The binder covered a largely hydrophobic face of β-strands, bordered by charged loops, on a TonB-like protein from Kordia. All structures and outcomes here were computed, each effect resting on a predicted interface and none on measurement.

Target: MKANKTYIYIALLLVFLSCNSKKETEVTQKPEYLDDIGDTTFNPALDNANFKFCDSTNVLHKRASVAYTGGITAMEKELIKKYKKQPAFESFTGYFFIRFAVNCNNESGRFRWEIVDEEFKETSCPKALEEEIISTVKSLQQWNYPIYRGKSYDGYTFIIVKLKNGNILRS

Starting binder: SVGKLQDLTVIEVYRFLVKRIREVKEANPGLSPDEVMREAKRQLIVEASPNPDNAGHLQAMLNA

A model of the two together, with the target as the first chain:
């Protein structure tokens, strides 16, 4: 089964746990990435100066996630309710991949995003659509910061907003 | 590589998802974009299943 090449790699890694000196050669050679968790550095062109981490040295990027009250279903229903479609948006079909932080007061900030088409290739869209999607996501208020082993953290996450002919669709 | 999901950051999860989307598209040219997205997420979650903490984290990030 060709689609299971990744299962094969996982199984091989598990089998070689004791001798996996080369298992991450390519992965460990990738720089960067660790950026880090995405752009926690303040950027005045993009960021609300009033958003602050509660402890910027201890933002949780793994093990537990930011959540939304009512789950993705409730989040997507709220996006659809708040989104103000315009006729010019009807030309866009694709996805917004949106990364952001949620602090220990459940405020969101540090938004970064990428826009892709139906082939999942980076693309652009009308500026007004980009602004409307991002402002709608910023308006969501039912985030839940992560709790891991009884301790509260600032968290980092991403969401995917799907559009078809300018309409936000549920996933 | 996916067997290392237990320590993945959000950016690494994003990168693995994008890579898997491309792999699913290539292997299944008849799937719609929605079907490709769902299958890519499903495969990553299943592959993380030997590590229950990672599988729970991926489920929360990708399907919650």
């Amino acid at each position: 089964m060709k689609a299971n090449k990744t299962y094969i790699y996982i199984a091989l890694l598990l089998v070689f746990l004791s001798c996996n000196s080369k298992k991450e050669t390519e992965v460990t050679q990738k720089p960067e990435y660790l950026d880090d968790i995405g752009d926690t550095t303040f950027n005045p062109a993009l960021d609300n100066a009033n958003f602050k981490f509660c402890d910027s040295t201890n933002v949780l990027h793994k093990r537990a996630s930011v959540a939304y009250t009512g789950g993705i279903t409730a989040m997507e229903k709220e996006l659809i309710k708040k989104y103000k479609k315009q006729p010019a948006f009807e030309s866009f079909t694709g996805y917004f991949f949106i990364r952001f932080a949620v602090n220990c007061n459940n405020e969101s900030g540090r938004f970064r995003w990428e826009i892709v088409d139906e082939e999942f290739k980076e693309t652009s869209c009308p500026k007004a659509l980009e602004e409307e999607i991002i402002s709608t996501v910023k308006s969501l208020q039912q985030w839940n910061y992560p709790i891991y082993r009884g301790k509260s953290y600032d968290g980092y996450t991403f969401i995917i907003v799907k559009l078809k002919n300018g309409n936000i669709l549920r996933s | 590589s996916v067997g290392k999901l237990q320590d993945l950051t959000v950016i690494e999860v994003y990168r693995f998802l994008v890579k898997r989307i491309r792999e699913v598209k290539e292997a299944n040219p008849g799937l719609s974009p929605d079907e490709v997205m769902r299958e890519a997420k499903r495969q990553l979650i299943v592959e993380a299943s030997p590590n229950p903490d990672n599988a729970g984290h991926l489920q929360a990030m990708l399907n919650a």

The starting design had 64 residues and three helices. Each mutant was made from, and compared with, the best design so far, called the incumbent.

## Mutant 1

Looking at M61→L, the predicted binding verdict was favorable. The methionine in helix 3 had rested against target F158, whereas the leucine only grazed target S65 and T157. These contacts did not explain the gain. The swap was carried forward.

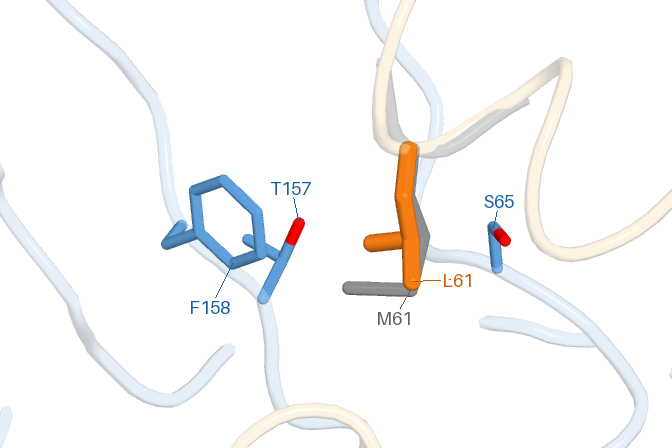
M61→L near target S65, T157 and F158, with the old side chain gray, the new one orange and target residues blue. The close-ups each come from a single predicted structure, whose polar contacts are dashed; the text counts only contacts that most of the models share.

## Mutant 2

The I11→P, H57→F mutant looked like an improvement in the prediction. Early in helix 1, proline kept the isoleucine's contact with target I37 and added G38, H61 and Y156. In helix 3, phenylalanine gave up the histidine's hydrogen bond to target S65 and its contact with R63, but still lay against K62, A64 and S65. Both swaps entered the incumbent.

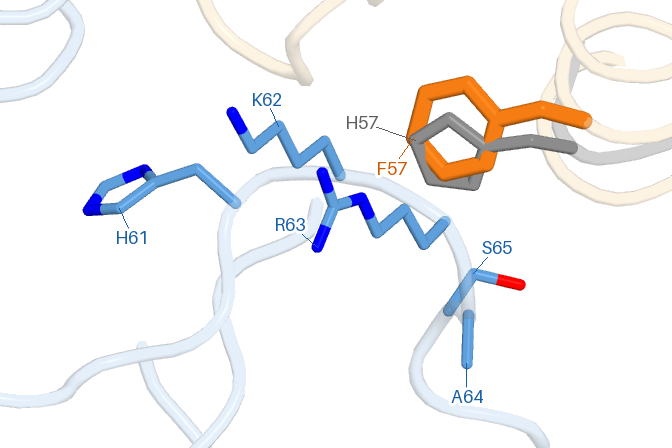
H57→F beside the target loop from H61 to S65.

## Mutant 3

The E12→K, R15→A, L61→F, L62→P variant showed much poorer predicted binding. Binder K12 brushed target I37, which A15 no longer reached. In helix 3, F61 stayed on target F158, while P62 left it for I72. The binder shifted, and its D7 lost salt bridges to target K62 and R63. Proline may have distorted the helix, but no swap was isolated.

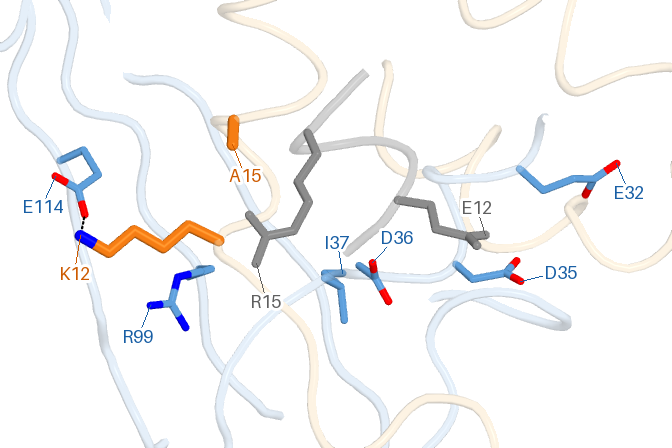
R15→A and E12→K near target D36, I37 and R99.

## Mutant 4

Bearing the D7→K substitution, the binder was predicted to bind far less strongly. The aspartate, in the loop before helix 1, had formed salt bridges with target K62 and R63. Lysine made no lasting contact, and the binder moved, drawing its V10 off target T157 and F158. In this background, reversing the charge beside a basic loop probably unsettled the placement.

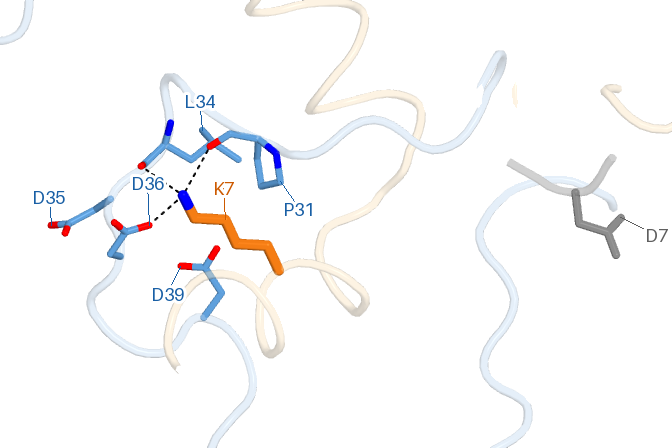
D7→K, with the old binder laid onto the new pose, near target L34, D35, D36 and D39.

## Mutant 5

For R15→W, P33→K, D34→Q and M37→K, the predicted verdict was strongly unfavorable. The mutant could not be placed reliably, so its contacts were unknown. Binder R15 had touched target I37. In helix 2, P33 and M37 had both met target Y95 and F120, while D34 had hydrogen-bonded to Y95 and paired with K162. Putting lysines on an aromatic patch while removing a salt bridge was plausibly costly.

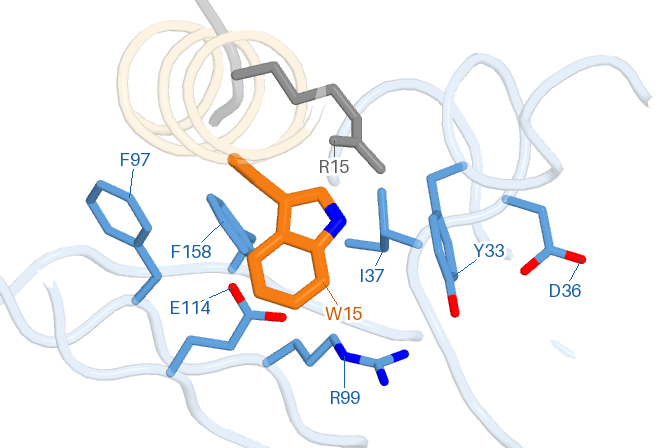
R15→W near target I37, F97 and R99.

## Mutant 6

The P11→I mutant looked like a wash in the prediction. The restored isoleucine kept target I37 and G38 and traded H61 and Y156 for D36. Either side chain evidently served, which suggested that H57→F had supplied the gain in mutant 2. The incumbent kept its proline.

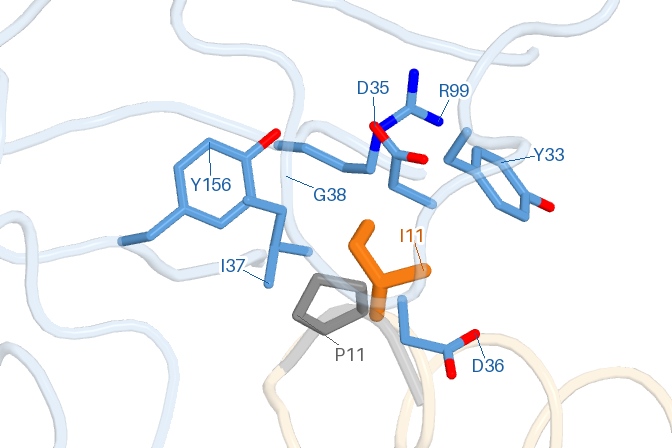
P11→I near target D36, I37, G38 and Y156.

## Mutant 7

The V10→T, P33→F, M37→W variant showed far weaker predicted binding, with no dependable placement. In helix 1, V10 had made a backbone hydrogen bond to target H61 and nestled against Y156, T157 and F158. The swaps made that position polar and enlarged both helix 2 residues, which may have crowded target Y95 and F120.

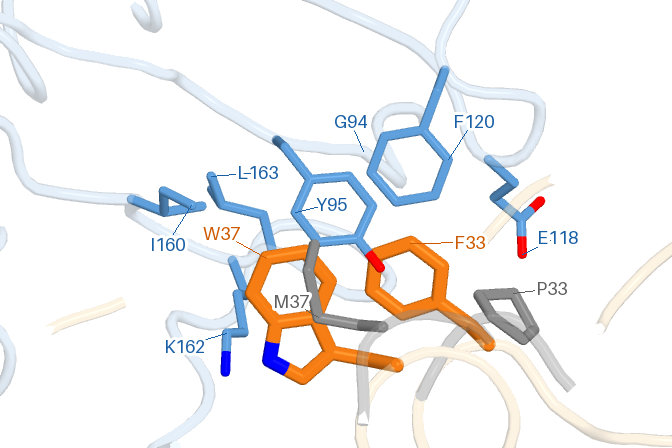
M37→W and P33→F near target Y95, F120 and I160.

## Mutant 8

Bearing D7→K, E12→R, Y14→F and F57→M, the binder was expected to bind much less strongly. Its K7 touched target R63 without the former salt bridges, and position 12 remained out of contact. In helix 1, F14 kept target F97 and F158 but lost I37 and, lacking a hydroxyl, the hydrogen bond to E114. Binder M57 left target K62, A64 and S65 and only skimmed R63. Any of these losses could have contributed.

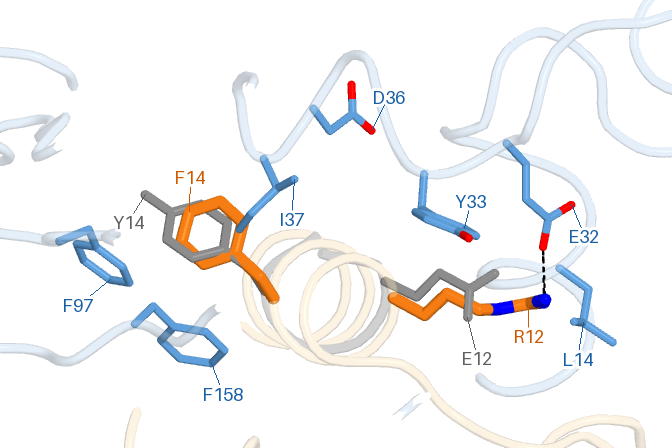
Y14→F and E12→R near target I37, F97 and F158.

## Mutant 9

Looking at D7→F, V10→N and Y14→M, the computed verdict was heavily unfavorable. Binder F7 could form no salt bridges and scarcely reached target K62. Binder N10 still bonded to target H61 but left Y156, T157 and F158, a surface probably better suited to valine. Binder M14 met target F97, R99 and F158 without bonding to E114, and the pose shifted.

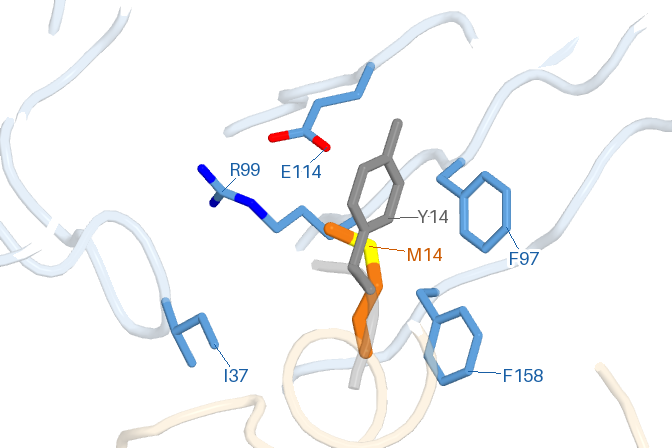
Y14→M among target F97, R99, E114 and F158.

## Mutant 10

The M37→W mutant looked like a large step backward in the prediction. Methionine had fitted among target Y95, F97, F120 and I160, whereas tryptophan touched only I160 and K162. Binder P33 and D34 also lost their hold on target Y95. The rigid ring was probably too bulky for a site that a flexible chain had filled.

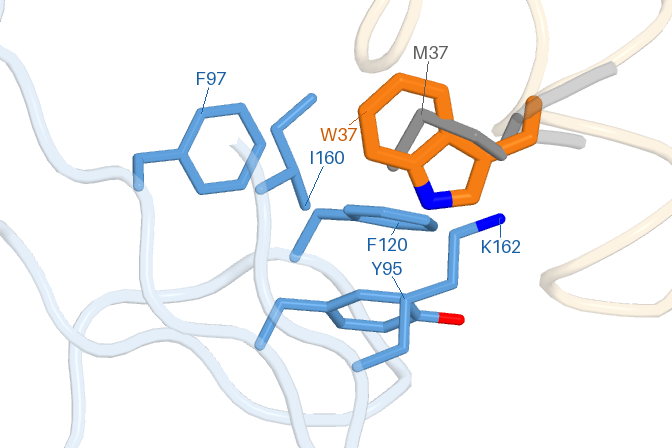
M37→W near target Y95, F97, F120, I160 and K162.

## Mutant 11

The P11→Y, V13→S, R15→Y, V18→F variant showed much poorer modelled binding and adopted a different pose. Binder Y11 left the region of target I37 for F158, I159 and I160, and S13 lost the valine's contact with F158. Binder Y15 added target R99 and F158, while F18 spread from target F97 to E114 and V116. The new aromatic contacts apparently could not make up for the lost arrangement of helix 1.

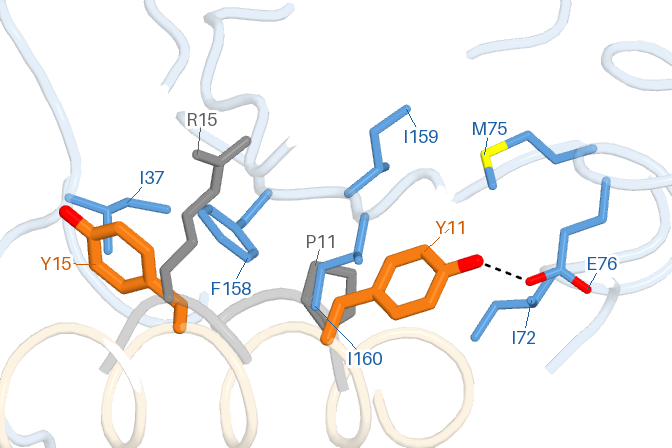
P11→Y and R15→Y, with the old binder laid onto the new pose, near target I37, F158, I159 and I160.

## Mutant 12

Bearing the Y14→V substitution, the binder was predicted to bind far less strongly. Valine retained target F158 but lost I37, F97 and the hydrogen bond to E114. The binder shifted, breaking the backbone bond between its V10 and target H61. Tyrosine's reach and polar tip both seemed to help hold helix 1 on the strands.

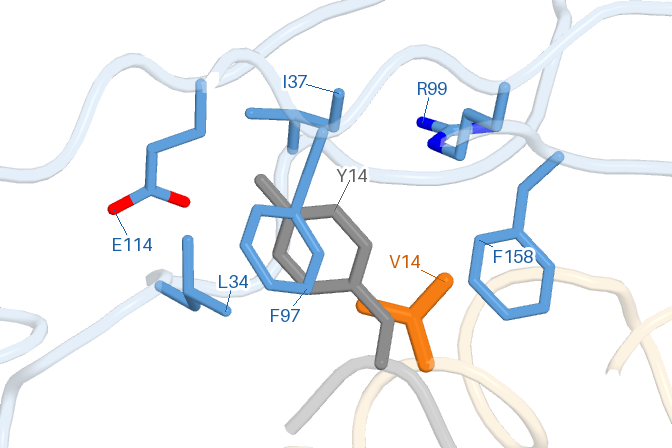
Y14→V near target F97, E114 and F158.

## Mutant 13

For P33→H, the predicted verdict was sharply unfavorable. Proline had sat against target Y95, E118 and F120, and with histidine no credible pose emerged. A compact ring may have suited both this surface and the start of helix 2 better than a larger, polar one.

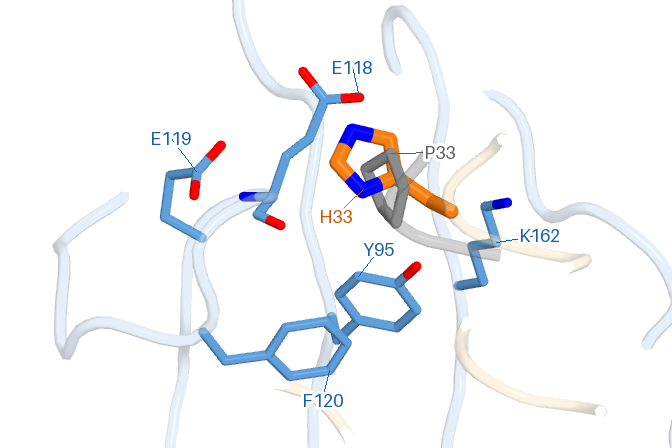
P33→H near target Y95, E118 and F120.

## Mutant 14

The P11→I, V18→L, I21→L mutant looked like a step forward in the prediction. Binder I11 kept only target Y156. Further along helix 1, L18 settled onto target F97, which valine had hardly reached, and L21 retained F97 and F120. Binder Y14 gained hydrogen bonds to target R99 and the backbones of F97 and E114, although binder K25 lost its salt bridge to target E119. Since P11→I alone had been neutral, the leucines probably helped, though their shares were not separated. This mutant became the incumbent.

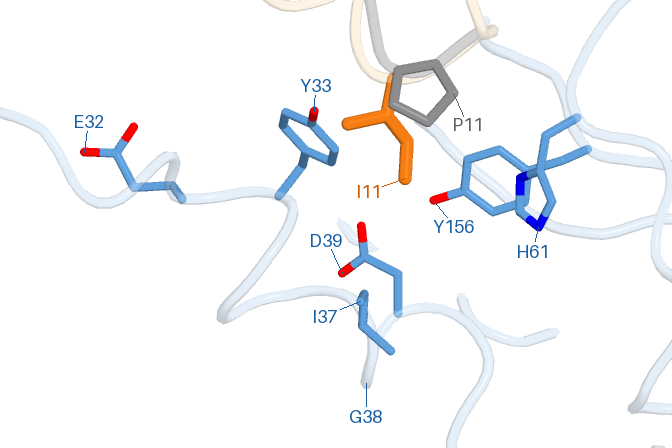
P11→I near target I37, G38, H61 and Y156.

## Mutant 15

The M37→S variant showed far poorer predicted binding. Serine reached neither of the methionine's partners, target Y95 and I160. The binder shifted, and its F57 came away from target K62, R63 and A64. Together with the tryptophan result, this suggested a site that needed a nonpolar chain of intermediate size.

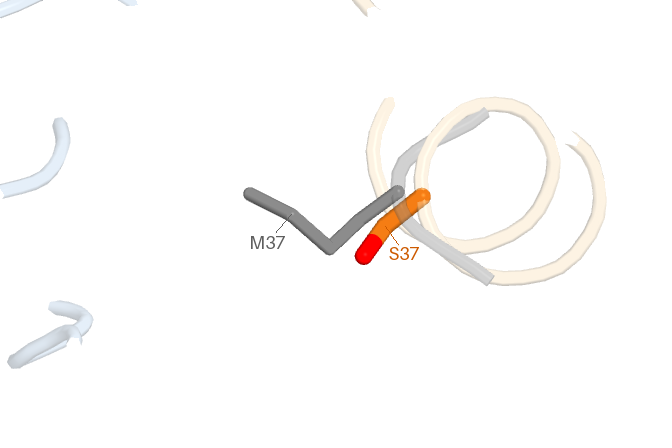
M37→S, with the old binder laid onto the new pose and no target residue close enough to be drawn.

## Mutant 16

Bearing V10→T and P33→H, the binder was expected to bind much less strongly. Threonine preserved the valine's contacts and added a hydrogen bond to target H61. Histidine bonded to target Y95 and E118 but lost the proline's packing on Y95. The pose shifted, and binder Y14 lost a hydrogen bond to target E114. P33→H had been damaging alone, so the threonine's effect remained uncertain.

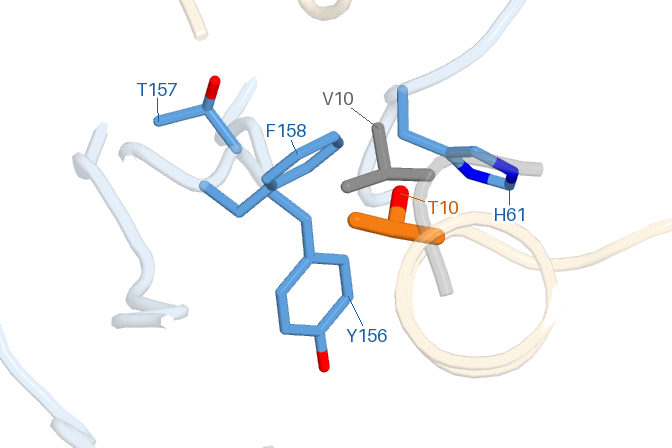
V10→T beside target H61, Y156, T157 and F158.

## Mutant 17

Looking at I11→F, Y14→W and K25→L, the predicted verdict was strongly unfavorable. Binder F11 moved from target Y156 to G38 and R99, while L25, like the lysine, touched target E119. Binder W14 covered the same residues as the tyrosine but made none of its hydrogen bonds. That loss was a plausible cause, though it was not isolated.

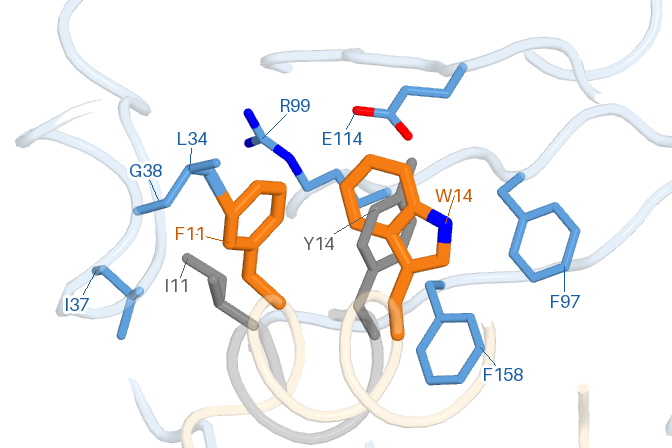
Y14→W and I11→F near target G38, F97, R99, E114 and F158.

## Mutant 18

The L5→E, D7→K, G56→A, A64→V mutant looked like an improvement in the prediction. Binder positions 5 and 56 made no stable contact before or after, and V64 lost the alanine's faint touch on target I72. Binder K7 stayed against target K62 without the salt bridges, while binder T9 and V10 gained contacts with target K62 and H61, respectively.

The contacts did not readily explain the gain, although alanine may have steadied helix 3. D7→K had been harmful alone in an earlier incumbent, so its effect appeared to depend on the surrounding sequence. All four swaps were kept.

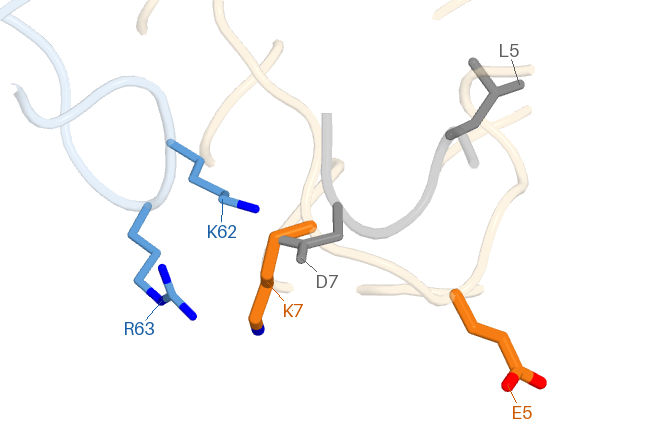
D7→K and L5→E near target K62 and R63.

## The final design

Mutant 18 was the best overall, with a confidently modelled interface and far better predicted binding than the start. It carried L5→E, D7→K, V18→L, I21→L, G56→A, H57→F, M61→L and A64→V.

Final binder: SVGKEQKLTVIEVYRFLLKRLREVKEANPGLSPDEVMREAKRQLIVEASPNPDNAAFLQALLNV

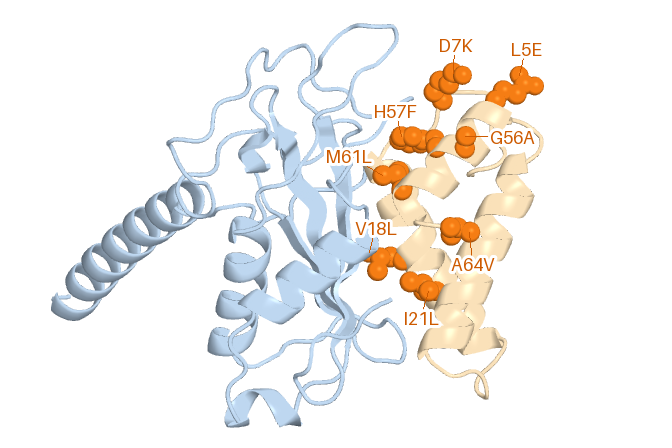
The final complex, with the target pale blue, the binder pale orange and side chains that differ from the start as orange spheres.

The predictions favored an aliphatic face on helix 1, with binder V10 against target H61, Y156 and T157, and V13, L17, L18 and L21 covering target F158, F97 and F120. At its center they favored tyrosine at position 14, whose ring lay on target F97 and F158 while it hydrogen-bonded to R99 and E114. In helix 2 they favored a compact P33 and a flexible, nonpolar M37 against target Y95, with the acidic D34 beside target K162. In helix 3, phenylalanine at position 57 appeared to suit the loop around target K62.

Binder position 11 accepted proline or isoleucine, and the preferred charge at position 7 depended on context. The predictions argued against shrinking Y14, enlarging or shortening M37, and replacing P33 with histidine. Less certainly, since these swaps came only in combination, they disfavored polar residues at position 10, proline within helix 3 and several added aromatics along helix 1.